# A minibinder for a Planctomycetota BFN domain protein

Target, a BFN domain-containing protein from Planctomycetota: MSKDGQQDKFRLGFLTEIRIGERGYVGGLLVTNHLGRPLEFQCTAPVKPNRTQEILYGPTLETFLLAELIGRTLVEKIGVKPHLVLVEREELLELRRHINVPVACLVESLPSDQAGIGLGRQSVIWHSEFKDDGTTIKEGTKCITADADLSEPFQRVRDALSEALGTGSPPQTPTANPAPTNRDAA

Starting design, a 70-residue minibinder: SLEEKIKRAVAAAPGSSLSEIAEAFAEIQDELNANNLLPIITIRFRDDDGDEIVDEPVSYVDFSDFLLRR

In silico complex, binder last:
Amino acid sequence: MSKDGQQDKFRLGFLTEIRIGERGYVGGLLVTNHLGRPLEFQCTAPVKPNRTQEILYGPTLETFLLAELIGRTLVEKIGVKPHLVLVEREELLELRRHINVPVACLVESLPSDQAGIGLGRQSVIWHSEFKDDGTTIKEGTKCITADADLSEPFQRVRDALSEALGTGSPPQTPTANPAPTNRDAA
Amino acid sequence: SLEEKIKRAVAAAPGSSLSEIAEAFAEIQDELNANNLLPIITIRFRDDDGDEIVDEPVSYVDFSDFLLRR
């Protein structure tokens, strides 16, 4: 950067969740500077809905758990506040309703009917009801280079969650045998 | 008591690894669930001046305000 070489002013939060078998969901939030270097990481213990929540939320249960319960909690509790929170699932854009920080969903290519921009090697979209977020995102992310891989930090979060919290049993089958599930005789 | 178990786990968190913190809370998970307390584990990689913490990241625990009605 250049004005001064001290350009870690814009911080990204990478929010992801994994399912830990029968124990429910674990969320993780990694806040980085614009170069992807970690500033703070935060995670929850496993979260499982109670019976009343399962019954009353019905099909909205997962979005409630992931965005409103886990995502909001992590963003509110993290000490190093991100300027932009990135998620990987479009339904998690609903998090924006519960926090004061823009939320954007990482996508492989921009849908033709949705506001978004290129960001690094990927693109992002944001919640249609928060029109001003586009300006904020565009201005804040100017420091991110076009060759940045914004999907990679999400994998760091998932790996950290799996190794620290999710395993009780890490019996990973061997490497990369892309699953015979690709069995697709296709 | 649960309060004393929580205080002990929180006091031990600085300097502990994520796995060690998770294990301590796993020991009291049933009591935490019964009281609707959700531990939140945090690891900082930068100090208050923004410099990287080179020896060990600082770890600490907070809780969801779901139950800690503030």

The site centers on an exposed strand of the target, roughly L39 to T44, which pairs with the binder's first strand through backbone hydrogen bonds. On one side, the binder's second helix meets target A164 and L165. On the other, its strands and a loop near its C-terminus meet the target helix carrying L69, T73, L74 and K77.

All structures and binding effects here are predictions from computer models of the interface, not measurements. Each trial is compared with the parent, the best design up to that point.

## The paired strand and the helix beside it

Trial 1 changes P to L at position 39 and R to D at position 46, and the design ranks better. Binder position 39, in the first strand, keeps its packing and backbone hydrogen bond with target A45. In the loop after that strand, binder R46 sits near the like charge of target R37, whereas D46 forms a salt bridge with it. Replacing repulsion with attraction is a plausible cause, but the pose also shifts and neither change is tested alone. Both are carried forward.

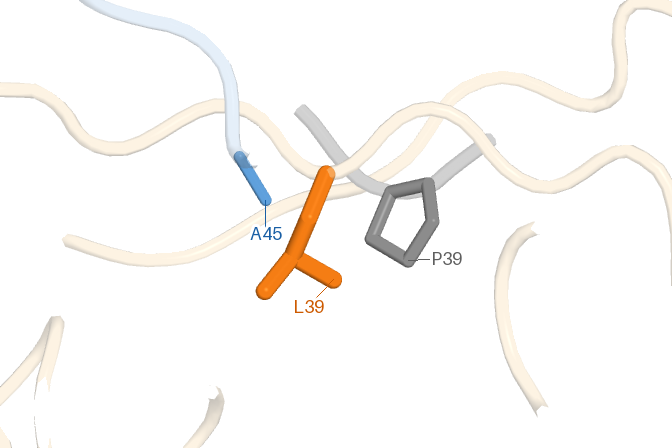
P to L at binder position 39 beside target A45, with the old side chain in gray, the new one in orange and target residues in blue. These views use one predicted model apiece and draw its polar contacts as dashes; only those that persist from model to model count as bonds in the text.

Trial 2 changes L to I at position 38, and predicted binding is weaker. This first-strand leucine lies against target T44, V47, L69 and T73. Isoleucine keeps the others but loses T73, perhaps because it branches closer to the backbone and fills the space differently. The leucine stays.

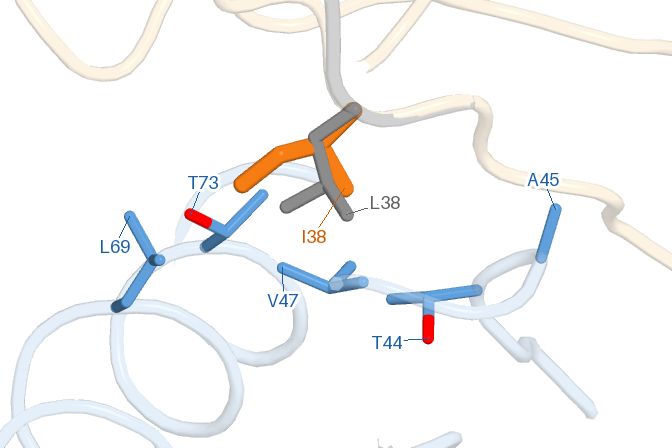
L to I at binder position 38, with target T44, V47, L69 and T73.

Trial 3 changes L to E at position 18 and N to L at position 33, both in the second helix, and ranks far worse. In the parent, binder L18 rests on target F41, C43 and A164, while binder N33 only grazes target P46, V47 and K48. The variant has no reliable predicted pose, so its contacts cannot be read. A charge on that nonpolar patch is the likelier problem, though the changes are not separated. Both are dropped.

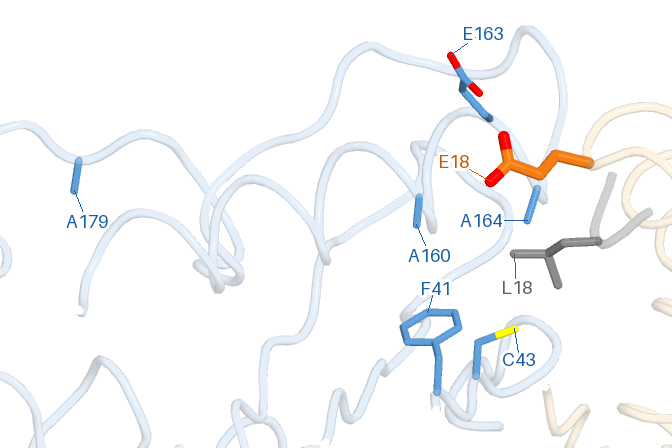
L to E at binder position 18, with target residues including F41, C43 and A164.

Trial 4 changes F to Y at position 45, with a negative predicted effect. At the end of the first strand, the phenylalanine covers target P38, L39, E40 and F41. Tyrosine keeps the backbone hydrogen bond to target L39, but loses F41 as the pose shifts. The added hydroxyl may fit poorly on this largely nonpolar surface, and the parent stands.

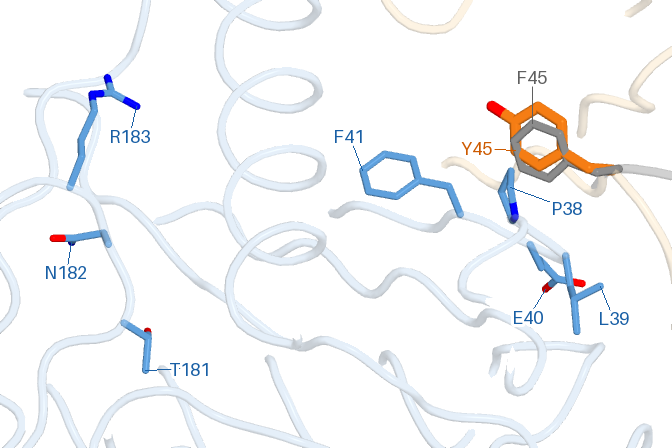
F to Y at binder position 45, with target residues including P38, L39, E40 and F41.

Trial 5 changes I to Y at position 40, and predicted binding is much weaker. The isoleucine points from the first strand toward target Q42, T73 and L74. Tyrosine keeps T73 but trades Q42 and L74 for T44 and K77, which suggests that the ring is too large for the space and lies elsewhere. It is not kept.

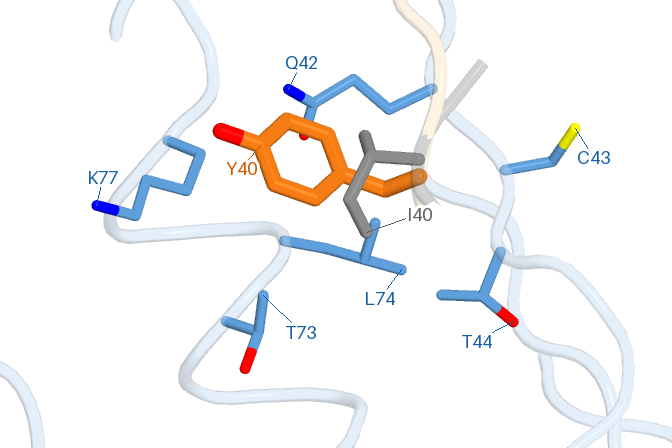
I to Y at binder position 40, with target Q42, T44, T73, L74 and K77.

Trial 6 changes S to V at position 19 and R to K at position 44, and the result ranks worse. In the second helix, valine adds target E163 to the serine's contact with A164. In the first strand, lysine still lies against target E40 but lacks the arginine's salt bridge to it. That loss may matter, although either change could be responsible. Neither is carried forward.

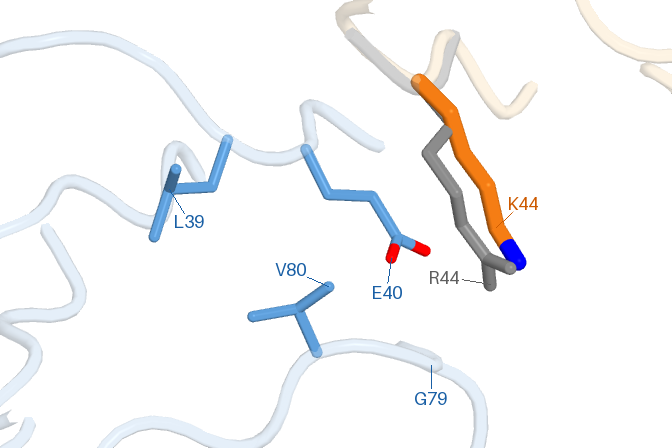
R to K at binder position 44, with target L39 and E40.

## The second helix and the strand's far end

Trial 7 changes Q to E at position 29 and ranks about the same as the parent. This second-helix glutamine hydrogen-bonds to the backbone of target R23 and P46. Glutamate cannot donate such bonds, but it forms a salt bridge with R23 and still packs against P46. The pose shifts, and the gains and losses appear to cancel. The parent keeps its glutamine.

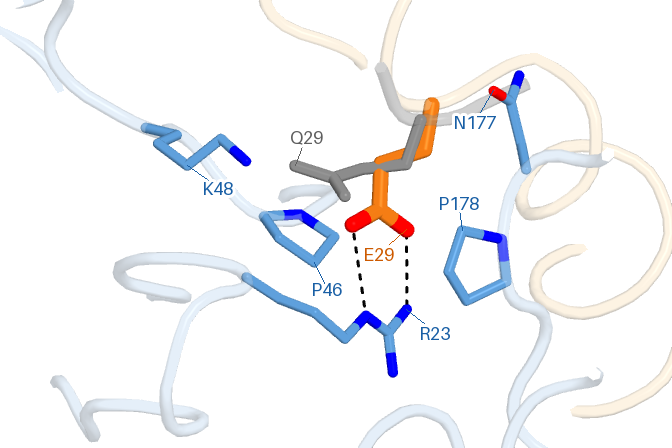
Q to E at binder position 29, with target R23, P46 and K48.

Trial 8 changes A to M at position 22, and predicted binding is stronger. From the second helix, alanine reaches only target L165, while methionine spans target A45, A164 and L165. Its long, flexible, nonpolar side chain probably fills spare room between the target's strand and helix. As the pose shifts, binder D30 gains a salt bridge with target K48, and binder I43 and I53 take over from L18 against target F41. This design becomes the parent.

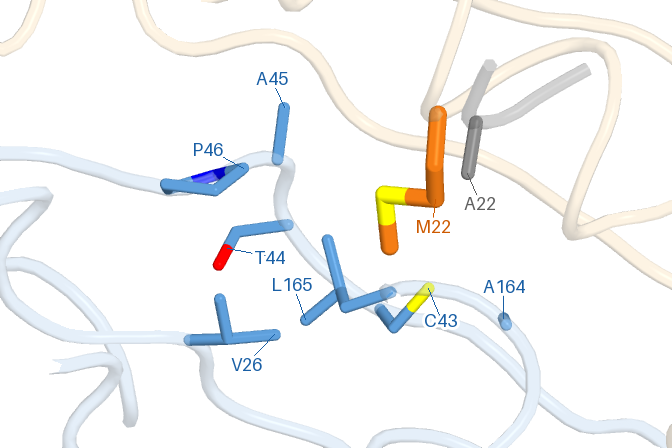
A to M at binder position 22, with target residues including A45, A164 and L165.

Trial 9 combines Q to E at position 29 with F to Y at position 45, and the predicted effect is negative. Binder E29 again exchanges hydrogen bonds for a salt bridge with target R23, while binder Y45 loses the phenylalanine's packing on target E40 and F41. On the previous parent the glutamate was about neutral and the tyrosine unfavorable, so suspicion falls on the tyrosine. Both are dropped.

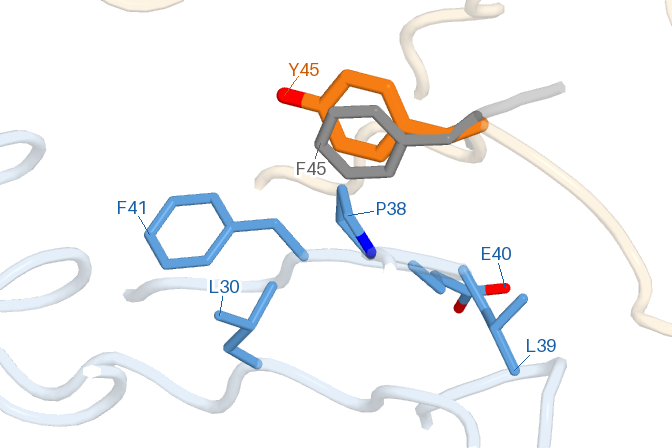
F to Y at binder position 45, with target L30, P38, L39, E40 and F41.

## The flanking helices and loops

Trial 10 changes S to V at position 19 and F to L at position 66, and ranks far worse. Binder V19 again touches target E163 and A164. In the C-terminal loop, binder F66 packs against target V47 and L69, which the smaller leucine hardly reaches. Losing that nonpolar cover could explain the drop, but the valine was also part of an earlier decline and may contribute. The parent is unchanged.

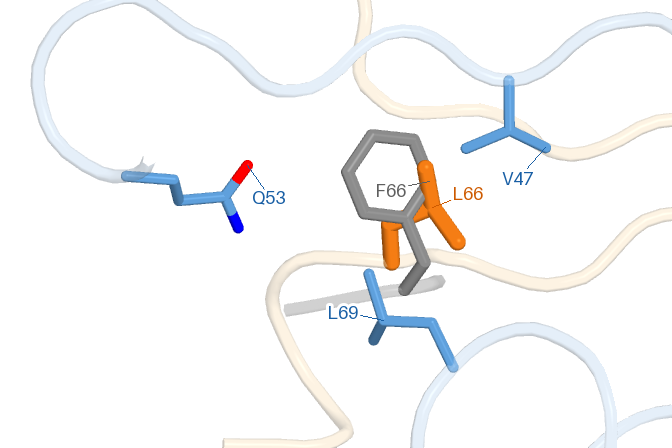
F to L at binder position 66, with target V47, Q53 and L69.

Trial 11 changes I to T at position 40, with a large negative predicted effect. Threonine keeps target Q42 but loses T73 and L74. It is branched like isoleucine, yet smaller and more polar. Both it and the tyrosine of trial 5 lose target L74, which suggests a need for a nonpolar side chain of closely matched size. Isoleucine stays.

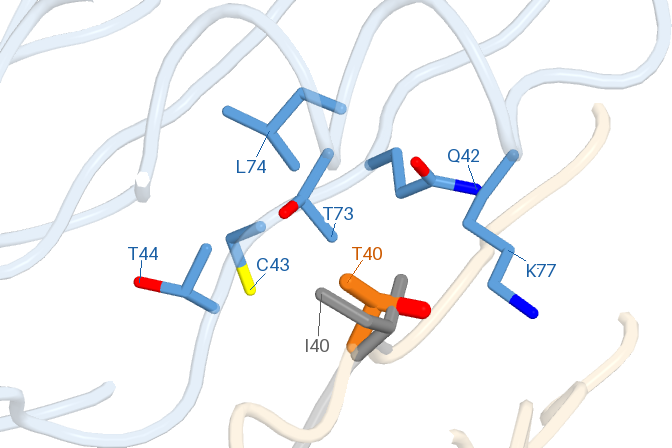
I to T at binder position 40, with target Q42, T73 and L74.

Trial 12 changes G to P at position 50 and V to I at position 61, and predicted binding is much weaker. Binder G50, in a loop, only brushes target P38, and the proline makes no lasting contact. Neither residue at position 61, in the second strand, holds one either. Direct contacts therefore explain little. Proline may distort the loop, since nearby binder I53 and V54 lose their packing on target A160, but the changes are not tested separately. Both are discarded.

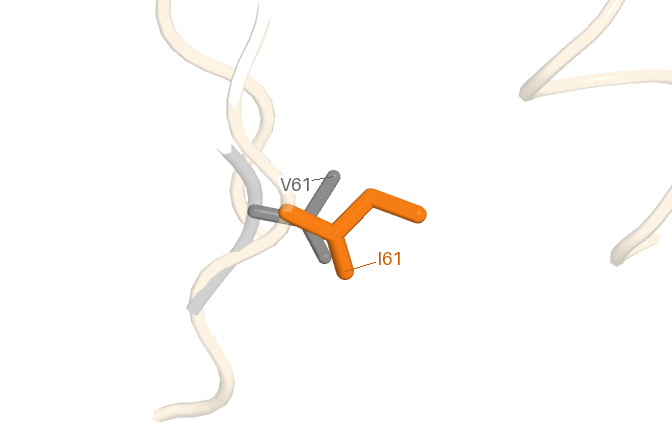
V to I at binder position 61, with no target residue close enough to be drawn.

Trial 13 changes A to L at position 26, and the design ranks worse. This second-helix alanine scarcely touches target R23, whereas leucine packs against target R23, P46 and L165. However, the pose shifts: binder Q29 loses its hydrogen bond to target P46, and binder I53 leaves target F41 and A160. The extra bulk may gain local contact at the expense of the wider fit, and alanine is retained.

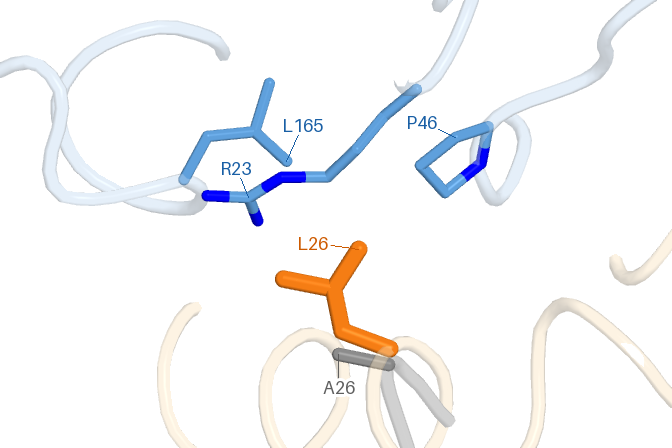
A to L at binder position 26, with target R23, P46 and L165.

Trial 14 changes D to E at position 47, and the predicted effect is negative. In the loop after the first strand, the aspartate makes marginal contact with target R37, and glutamate has no steady partner. Elsewhere, the salt bridge from binder D30 to target K48 disappears. The local contacts give no clear reason for the decline, and the change is dropped.

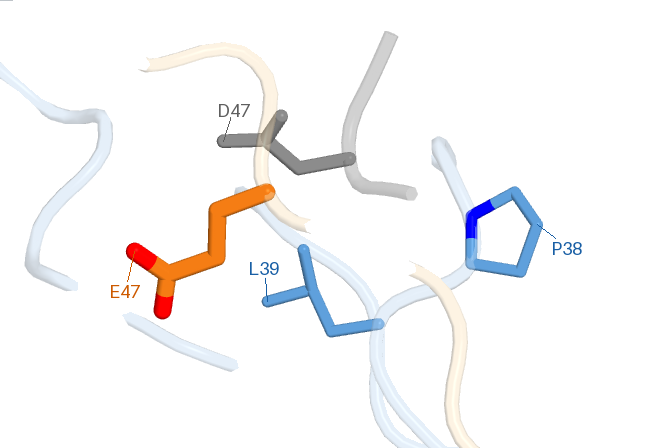
D to E at binder position 47, with target P38 and L39.

Trial 15 changes R to H at position 70, the binder's C-terminus, and predicted binding is weaker. Neither side chain stays in contact with the target. The pose shifts and binder L39 loses its packing on target A45, but the contacts do not show why a change here would cause that. The arginine remains.

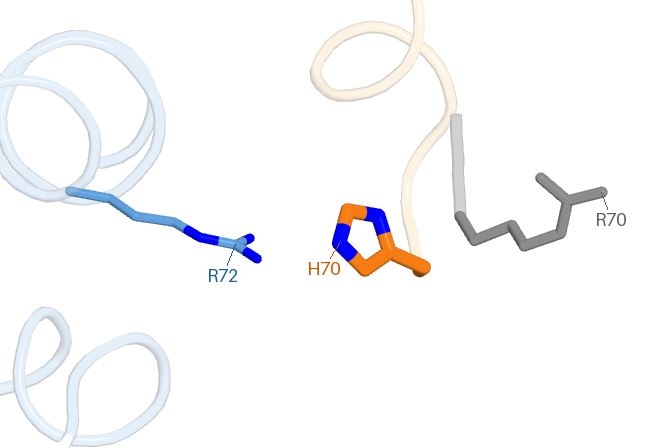
R to H at binder position 70 near target R72, with the old binder laid onto the new pose.

Trial 16 changes F to E at position 63 and F to W at position 66, and ranks far worse. Binder F63, in the second strand, only skims target K77, while E63 lies against the nonpolar target L69. Binder W66 keeps target L69 and gains F64, but loses V47. A charge beside leucine and an oversized ring are both plausible causes, and neither change is kept.

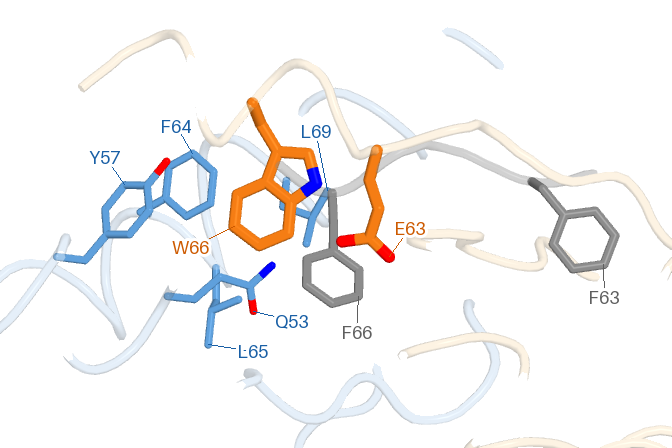
F to W at binder position 66 and F to E at position 63, with target Y57, F64, L65 and L69 and the old binder laid onto the new pose.

## The whole interface

The best design comes from trial 8 and carries M22, L39 and D46. It ranks far better than the start, and its interface is predicted with confidence.

Final design: SLEEKIKRAVAAAPGSSLSEIMEAFAEIQDELNANNLLLIITIRFDDDDGDEIVDEPVSYVDFSDFLLRR

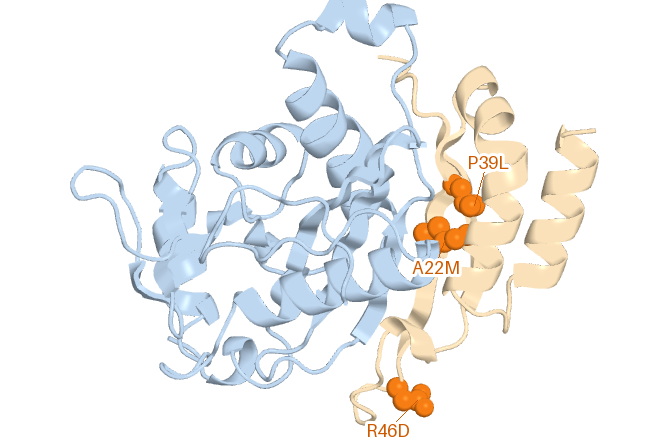
The final complex, with the target in pale blue, the binder in pale orange and side chains that differ from the start as orange spheres.

The predictions favor a binder strand whose positions 39, 41, 43 and 45 pair with the backbone of target A45, C43, F41 and L39, supported by well-fitted nonpolar side chains. Single changes support leucine at binder position 38, isoleucine at 40 against target T73 and L74, and phenylalanine at 45 against target F41. In the second helix, they favor methionine at 22, reaching target A45, A164 and L165, and a small residue at 26. Paired changes suggest, less firmly, keeping binder L18 against target A164 and binder F66 against target V47 and L69.

Among the polar positions, binder 29 appears to accept glutamine or glutamate beside target R23. Aspartate at 46, near target R37, is favored in combination with leucine at 39, though its salt bridge is not a steady feature of the final model.

The predictions argue against tyrosine or threonine at binder position 40, tyrosine at 45 and leucine at 26. More tentatively, they disfavor charges on the nonpolar patches and proline at 50. Even changes with little direct contact, as at binder positions 47 and 70, can weaken predicted binding.